A lone tryptophan on a helix stands out in this site on an acylphosphatase from an unclassified Nesterenkonia; most of the other residues lie on beta strands. The binder is a nanobody. Every structure and every effect on binding below comes from computation rather than experiment.

Target sequence: MSDSPPETSADQPSRDARLLRISGRVQGVTYRASAARQAQRIGVDGWVRNTPDGDVEALVSGEATAVEEFISWCWSGPRPARVDAVAEQIPSSQQLAELDVVRDPGENSAAPKFSVRR

Starting nanobody: QVQLVESGGGLVQAGDSLTLSCAASGRTDEILTMGWFRQHPGKEREFVASIRWRGSSTYYADSVKGRFTISRDDVKNMVYLQMNSLKPEDTAVYYCAASEAIVRGPSEKFYPYWGQGTQVTVSS

Predicted complex (target, then binder):
Amino acid sequence: MSDSPPETSADQPSRDARLLRISGRVQGVTYRASAARQAQRIGVDGWVRNTPDGDVEALVSGEATAVEEFISWCWSGPRPARVDAVAEQIPSSQQLAELDVVRDPGENSAAPKFSVRR
Amino acid sequence: QVQLVESGGGLVQAGDSLTLSCAASGRTDEILTMGWFRQHPGKEREFVASIRWRGSSTYYADSVKGRFTISRDDVKNMVYLQMNSLKPEDTAVYYCAASEAIVRGPSEKFYPYWGQGTQVTVSS
């Protein structure tokens, strides 16, 4: 039994995961739908949701450069959005475990697995 | 759990330079962003500059670009704001702020830790 799984596997390409919070005029402006389209284009897994306090929150994982590209897009957002801040954090242990379930090594589909959540 | 103490404020004349310091203490090992904000009399607090902890990325408000420089000393857990070519419009209480997240943008929303502030007064 593993008592302490590694943060990154030595057997895998450079992978990254981030919990993102986006503030500004970011709800009600198609932000979540646009983020999902960008996740598919860029090739990251995860999800996006609105928060009760008016932010957008996203959990993303993938190749390090793809994650950075997604974060960079978060600053633009869809045209109606106005982004005031983007915060990046290391995901919690539970969130990291959630990302591992979303995409196993050797999965047959190359398509990103990214969803919009409530 | 993180405490921030600013120092170095004071009264100066227009055109002078001044360096503000911010000492961070407590549980600082998870801090990823430090920043400076300022509050003019009767106004809302506004962003001045930020720096990533352990990185080189810095960001500045347009009103201070080219005049102010943010820097850090990771060993001493210090953040500095070098302010050159000061103007009366720079008169404000200056606050040091910190976040456990990498924060970009002018909003103070994602900074949970704040100092008490230090007054900078620039006379004409």

Numbering is sequential along each chain, not by an antibody scheme. Each variant mutates the incumbent, the best nanobody so far, and is compared with it.

## Variant 1

Problem: Rate isoleucine 102 to leucine plus phenylalanine 110 to leucine, both in CDR3, as positive, negative or null for predicted affinity.

Solution: Strongly negative. In the incumbent, Ile102 touches target Glu88 and shares a backbone hydrogen bond with it, while Phe110 lies against target Arg21, Ser23, Ala85 and Ala87. Leucine may cover that patch poorly, but the variant has no reliable pose, and neither mutation can be singled out.

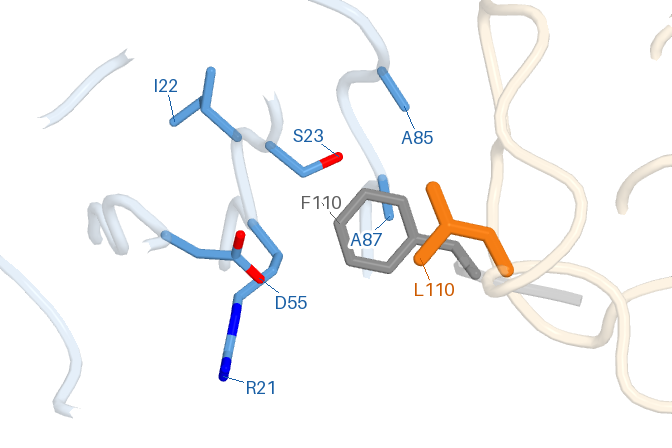
Phenylalanine 110 to leucine near target Arg21, Ser23, Ala85 and Ala87, with the old side chain gray, the new one orange and target residues blue. These views use one predicted model apiece and draw its polar contacts as dashes; the discussion ignores those that don't recur across predictions.

## Variant 2

Problem: For lysine 109 to threonine in CDR3, indicate the direction of any change in predicted binding.

Solution: Sharply downward. Lys109 forms salt bridges with target Asp53 and Asp55, which neutral threonine cannot do. With no dependable model of the variant, however, the contacts cannot establish whether the lost charge is responsible.

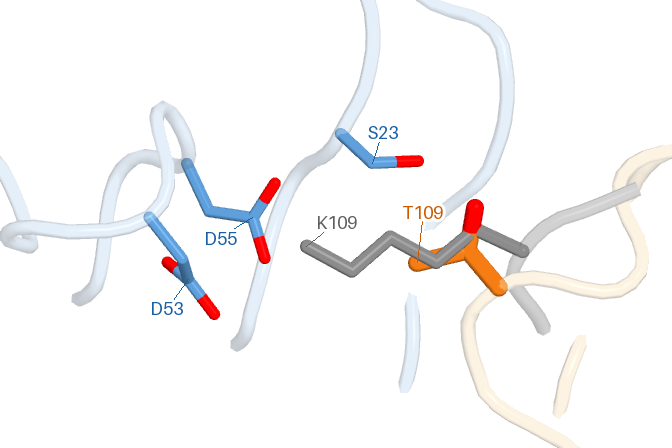
Lysine 109 to threonine near target Ser23, Asp53 and Asp55.

## Variant 3

Problem: In what direction, if any, would serine 107 to threonine, lysine 109 to serine and phenylalanine 110 to leucine move predicted binding?

Solution: Far downward, leaving the pose uncertain. These CDR3 mutations alter the residue against target Asp84, remove the lysine's charge and replace the aromatic ring all at once, so the cause is unresolved.

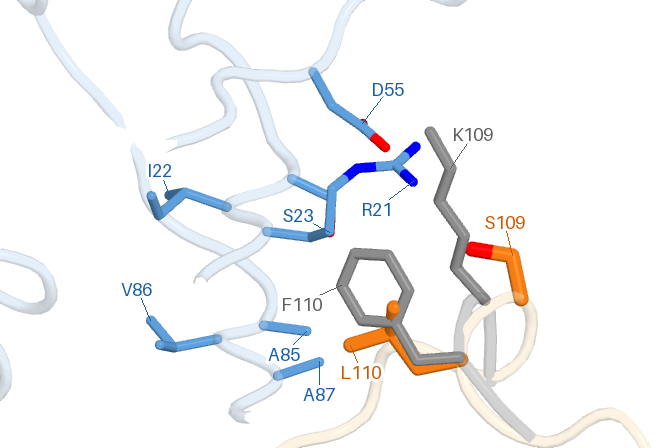
Phenylalanine 110 to leucine and lysine 109 to serine, laid onto the earlier pose near target Arg21, Ser23 and Asp55.

## Variant 4

Problem: Is proline 106 to threonine in CDR3 predicted to weaken or strengthen association with the target?

Solution: To strengthen it. Pro106 only grazes target Asp84, whereas Thr106 forms a backbone-to-backbone hydrogen bond with it. Proline has no amide hydrogen and restricts the chain, so replacing it plausibly lets the loop pair with the target strand. This variant becomes the incumbent.

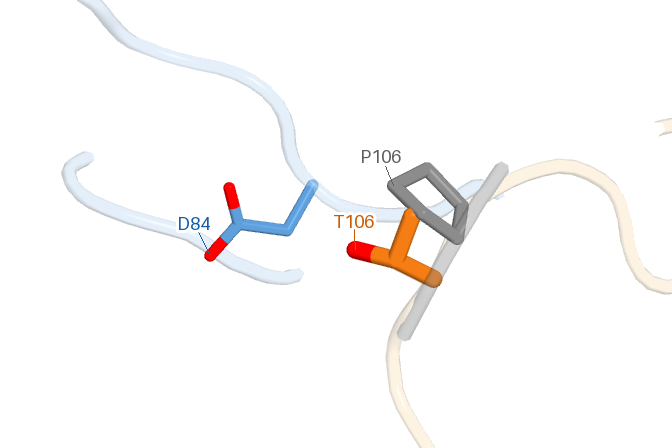
Proline 106 to threonine beside target Asp84.

## Variant 5

Problem: Is isoleucine 102 to tryptophan with glycine 105 to tyrosine positive, negative or null for predicted affinity?

Solution: Heavily negative, with no trustworthy pose. Ile102 bonds through its backbone to target Glu88, and Gly105 skims target Trp75, Asp84 and Ala85. Either new ring could crowd a stretch of CDR3 that runs this close to the target.

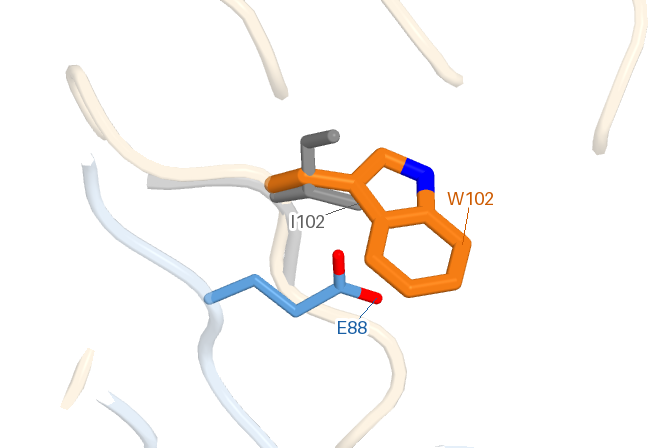
Isoleucine 102 to tryptophan, laid onto the earlier pose beside target Glu88.

## Variant 6

Problem: For arginine 104 to lysine in CDR3, indicate the direction of any change in predicted binding.

Solution: No real change, so the incumbent stays. Both residues rest against target Trp75 and share a backbone hydrogen bond with target Val86. Either long, positive side chain suits an aromatic face, and arginine's guanidinium group appears dispensable.

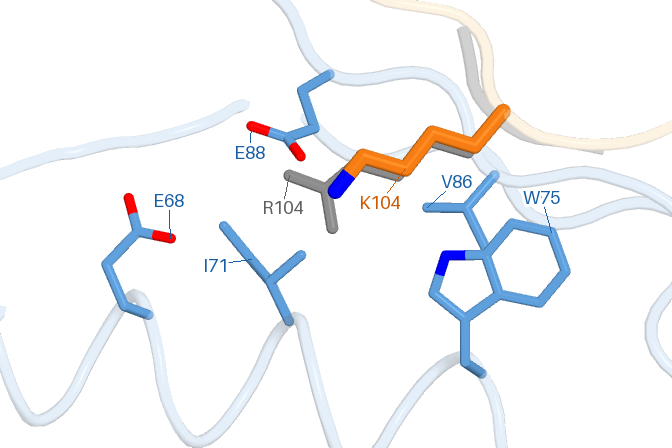
Arginine 104 to lysine near target Trp75, Val86 and Glu88.

## Variant 7

Problem: Which way, if at all, would phenylalanine 110 to aspartate move predicted binding?

Solution: Steeply downward, and no convincing pose remains. This single mutation isolates position 110. Aspartate is short and costly to strip of water, so it probably cannot replace a ring covering target Ala85, Ala87, Ser23 and Arg21, despite that arginine's opposite charge.

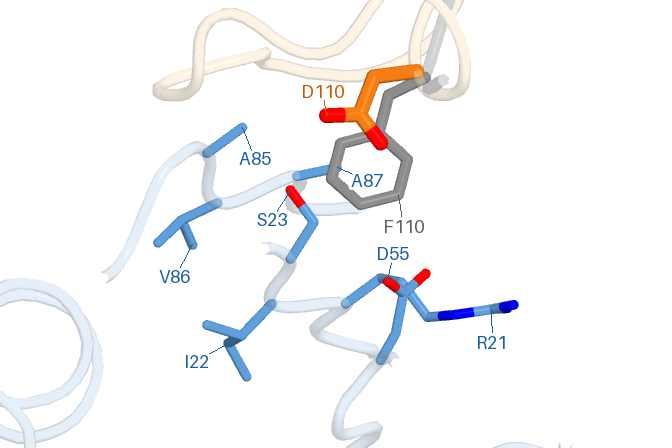
Phenylalanine 110 to aspartate, laid onto the earlier pose near target Arg21, Ser23, Ala85 and Ala87.

## Variant 8

Problem: Is serine 107 to threonine with lysine 109 to serine expected to weaken or strengthen the association?

Solution: To strengthen it, and both mutations enter the incumbent. Ser107 only brushes target Ser23, Asp84 and Ala85; Thr107 sits against Ser23 and hydrogen bonds to it, perhaps steadied by its extra methyl. Binder Phe110 also reaches target Val86. Ser109 has no lasting target contact, so the lysine's salt bridges are not essential here, and variant 2 remains unexplained.

Variant 3 contains the same pair. That casts suspicion on its Leu110, although it also lacks Thr106.

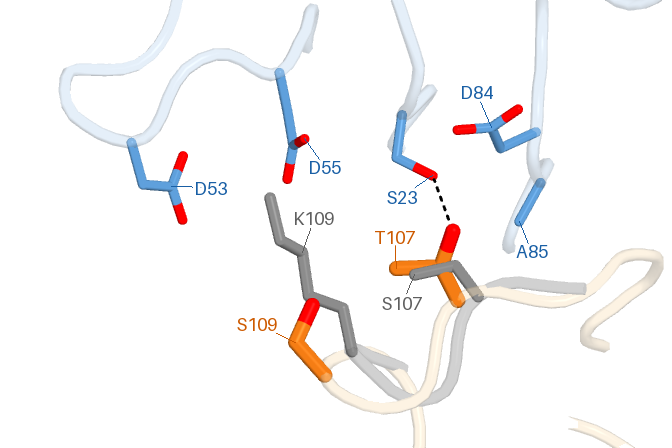
Serine 107 to threonine and lysine 109 to serine near target Ser23, Asp53, Asp55 and Asp84.

## Variant 9

Problem: Rate alanine 101 to aspartate plus threonine 107 to glutamate, both in CDR3, as positive, negative or null for predicted affinity.

Solution: Strongly negative. Ala101 touches target Gln89, and Thr107 bonds to target Ser23. The variant cannot be placed reliably, but two new acids may be repelled by a surface already carrying Asp55, Asp84 and Glu88.

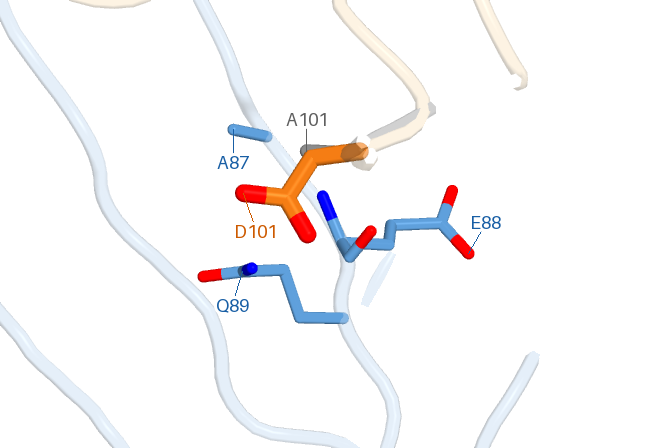
Alanine 101 to aspartate, laid onto the earlier pose near target Ala87, Glu88 and Gln89.

## Variant 10

Problem: For arginine 104 to leucine with threonine 107 to glutamine, indicate the direction of any change in predicted binding.

Solution: Far downward, without a credible pose. Unlike lysine, leucine gives up both reach and charge beside target Trp75. Glutamine may be too long to reproduce threonine's fit against target Ser23. Either could account for the drop.

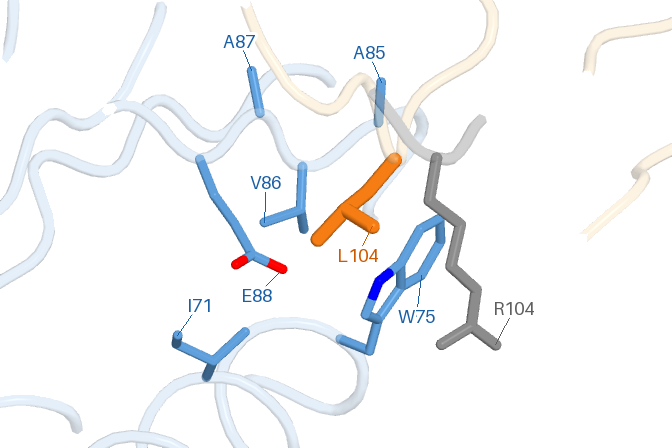
Arginine 104 to leucine, laid onto the earlier pose near target Trp75, Val86 and Glu88.

## Variant 11

Problem: In what direction, if any, would glycine 105 to arginine with phenylalanine 110 to leucine move predicted binding?

Solution: Sharply downward, with the pose in doubt. Gly105 lies close to target Trp75, Asp84 and Ala85, possibly leaving no room for arginine. Leucine again replaces the ring, which now spans target Arg21 to Ser23 and Ala85 to Ala87. The two effects cannot be separated.

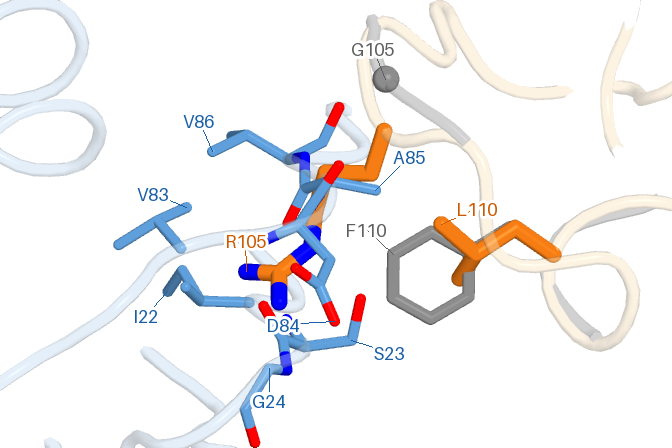
Phenylalanine 110 to leucine and glycine 105 to arginine, laid onto the earlier pose near target Ser23, Asp84, Ala85 and Val86.

## Variant 12

Problem: Are alanine 101 to tyrosine, isoleucine 102 to phenylalanine and phenylalanine 110 to tryptophan together predicted to weaken or strengthen the association?

Solution: To weaken it greatly. The incumbent's residues meet target Gln89, Glu88 and the patch around Ala85, respectively. All three replacements are larger, so crowding is plausible, though no dependable pose shows where.

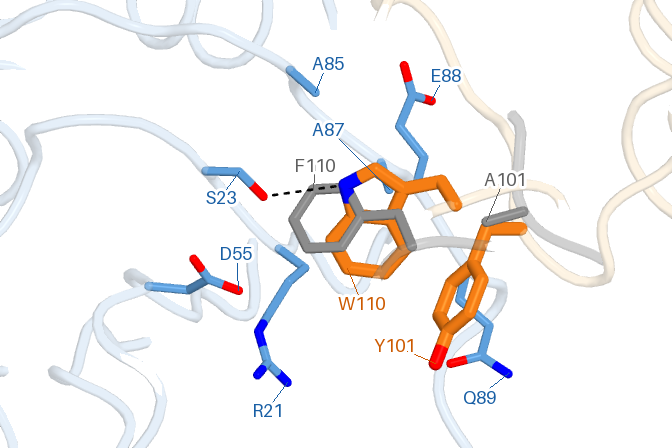
Phenylalanine 110 to tryptophan and alanine 101 to tyrosine near target Arg21, Ala85, Ala87 and Gln89.

## Variant 13

Problem: Rate arginine 54 to serine and tyrosine 59 to phenylalanine in CDR2, plus alanine 101 to leucine in CDR3, as positive, negative or null for predicted affinity.

Solution: Positive, and all three carry forward. Tyr59 has no steady target contact, whereas Phe59, lacking the hydroxyl, settles against target Trp75. Leu101 keeps alanine's contact with target Gln89 and adds Ala87. Position 54 makes no lasting contact either way, and binder Phe110 loses target Val86. Added nonpolar packing probably explains the gain, but no mutation is isolated.

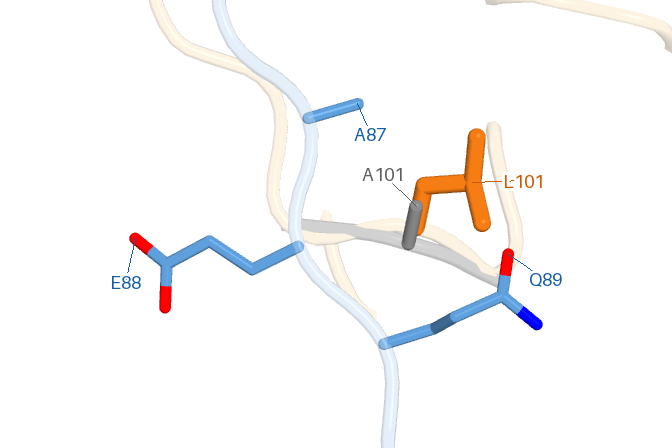
Alanine 101 to leucine near target Ala87, Glu88 and Gln89.

## Variant 14

Problem: For arginine 52 to asparagine, phenylalanine 59 to tyrosine and phenylalanine 110 to arginine, indicate the direction of any change in predicted binding.

Solution: Steeply downward, with no reliable pose. Arg52 in CDR2 only grazes target Glu88, and Tyr59 restores a residue that earlier incumbents tolerate. The likeliest cause is therefore Arg110, which would put positive charge beside target Arg21 and over two alanines.

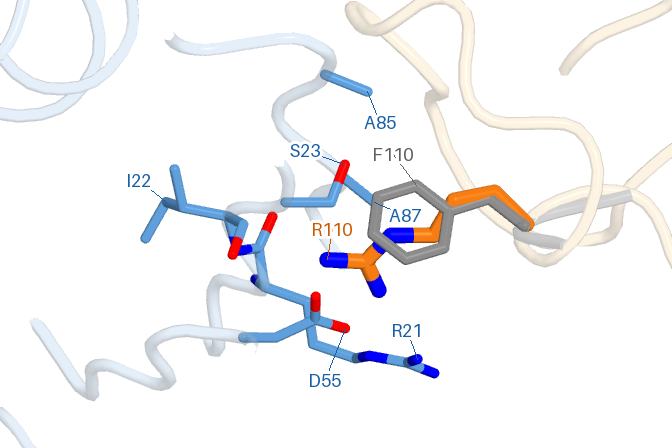
Phenylalanine 110 to arginine, laid onto the earlier pose near target Arg21, Ser23, Ala85 and Ala87.

## Variant 15

Problem: Which way, if at all, would phenylalanine 59 to valine with phenylalanine 110 to tyrosine move predicted binding?

Solution: Far downward, and the pose is uncertain. Valine may be too short to reach target Trp75 as Phe59 does, while tyrosine adds a hydroxyl that the patch under Phe110 may not accommodate. Neither is tested alone.

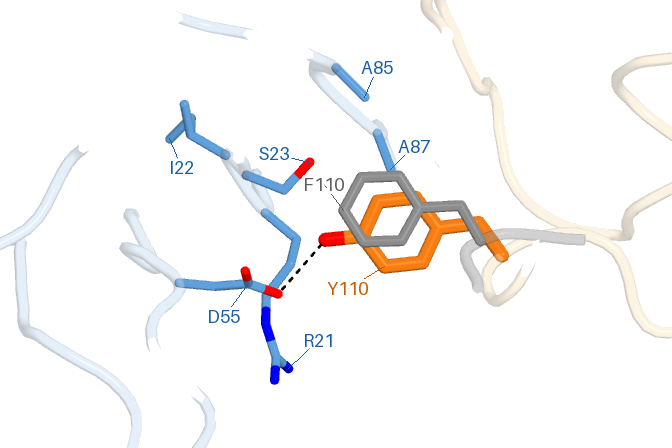
Phenylalanine 110 to tyrosine near target Arg21, Ser23, Ala85 and Ala87.

## What the target wants

The best design is variant 13, which has a confidently modelled interface and is predicted to bind far better than the start. It carries Ser54, Phe59, Leu101, Thr106, Thr107 and Ser109.

Final nanobody: QVQLVESGGGLVQAGDSLTLSCAASGRTDEILTMGWFRQHPGKEREFVASIRWSGSSTFYADSVKGRFTISRDDVKNMVYLQMNSLKPEDTAVYYCAASELIVRGTTESFYPYWGQGTQVTVSS

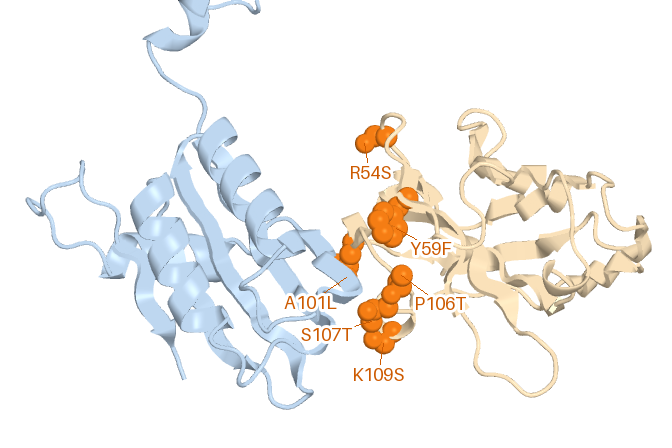
The final complex, with the target pale blue, the binder pale orange and side chains that differ from the start as orange spheres.

The predictions favor a CDR3 that follows the target strand, with backbone hydrogen bonds from binder Ile102, Arg104 and Thr106 to target Glu88, Val86 and Asp84. Around that pairing, they favor phenylalanine at binder position 110 over target Arg21, Ser23, Ala85 and Ala87, a small hydroxyl-bearing residue at 107 against target Ser23, and leucine at 101 against target Ala87 and Gln89. Target Trp75 is met by binder Phe59 and a long, positive side chain at 104, either arginine or lysine. Binder position 109 needs no salt bridge when it is serine alongside Thr106 and Thr107.

The predictions disfavor proline at binder position 106, threonine at 109 in the starting design, and every variant that replaces Phe110, although only aspartate is tested there alone. Bulky residues at 102 and 105, acids at 101 and 107, and leucine at 104 also look best avoided, with the caution that each appears only alongside other mutations.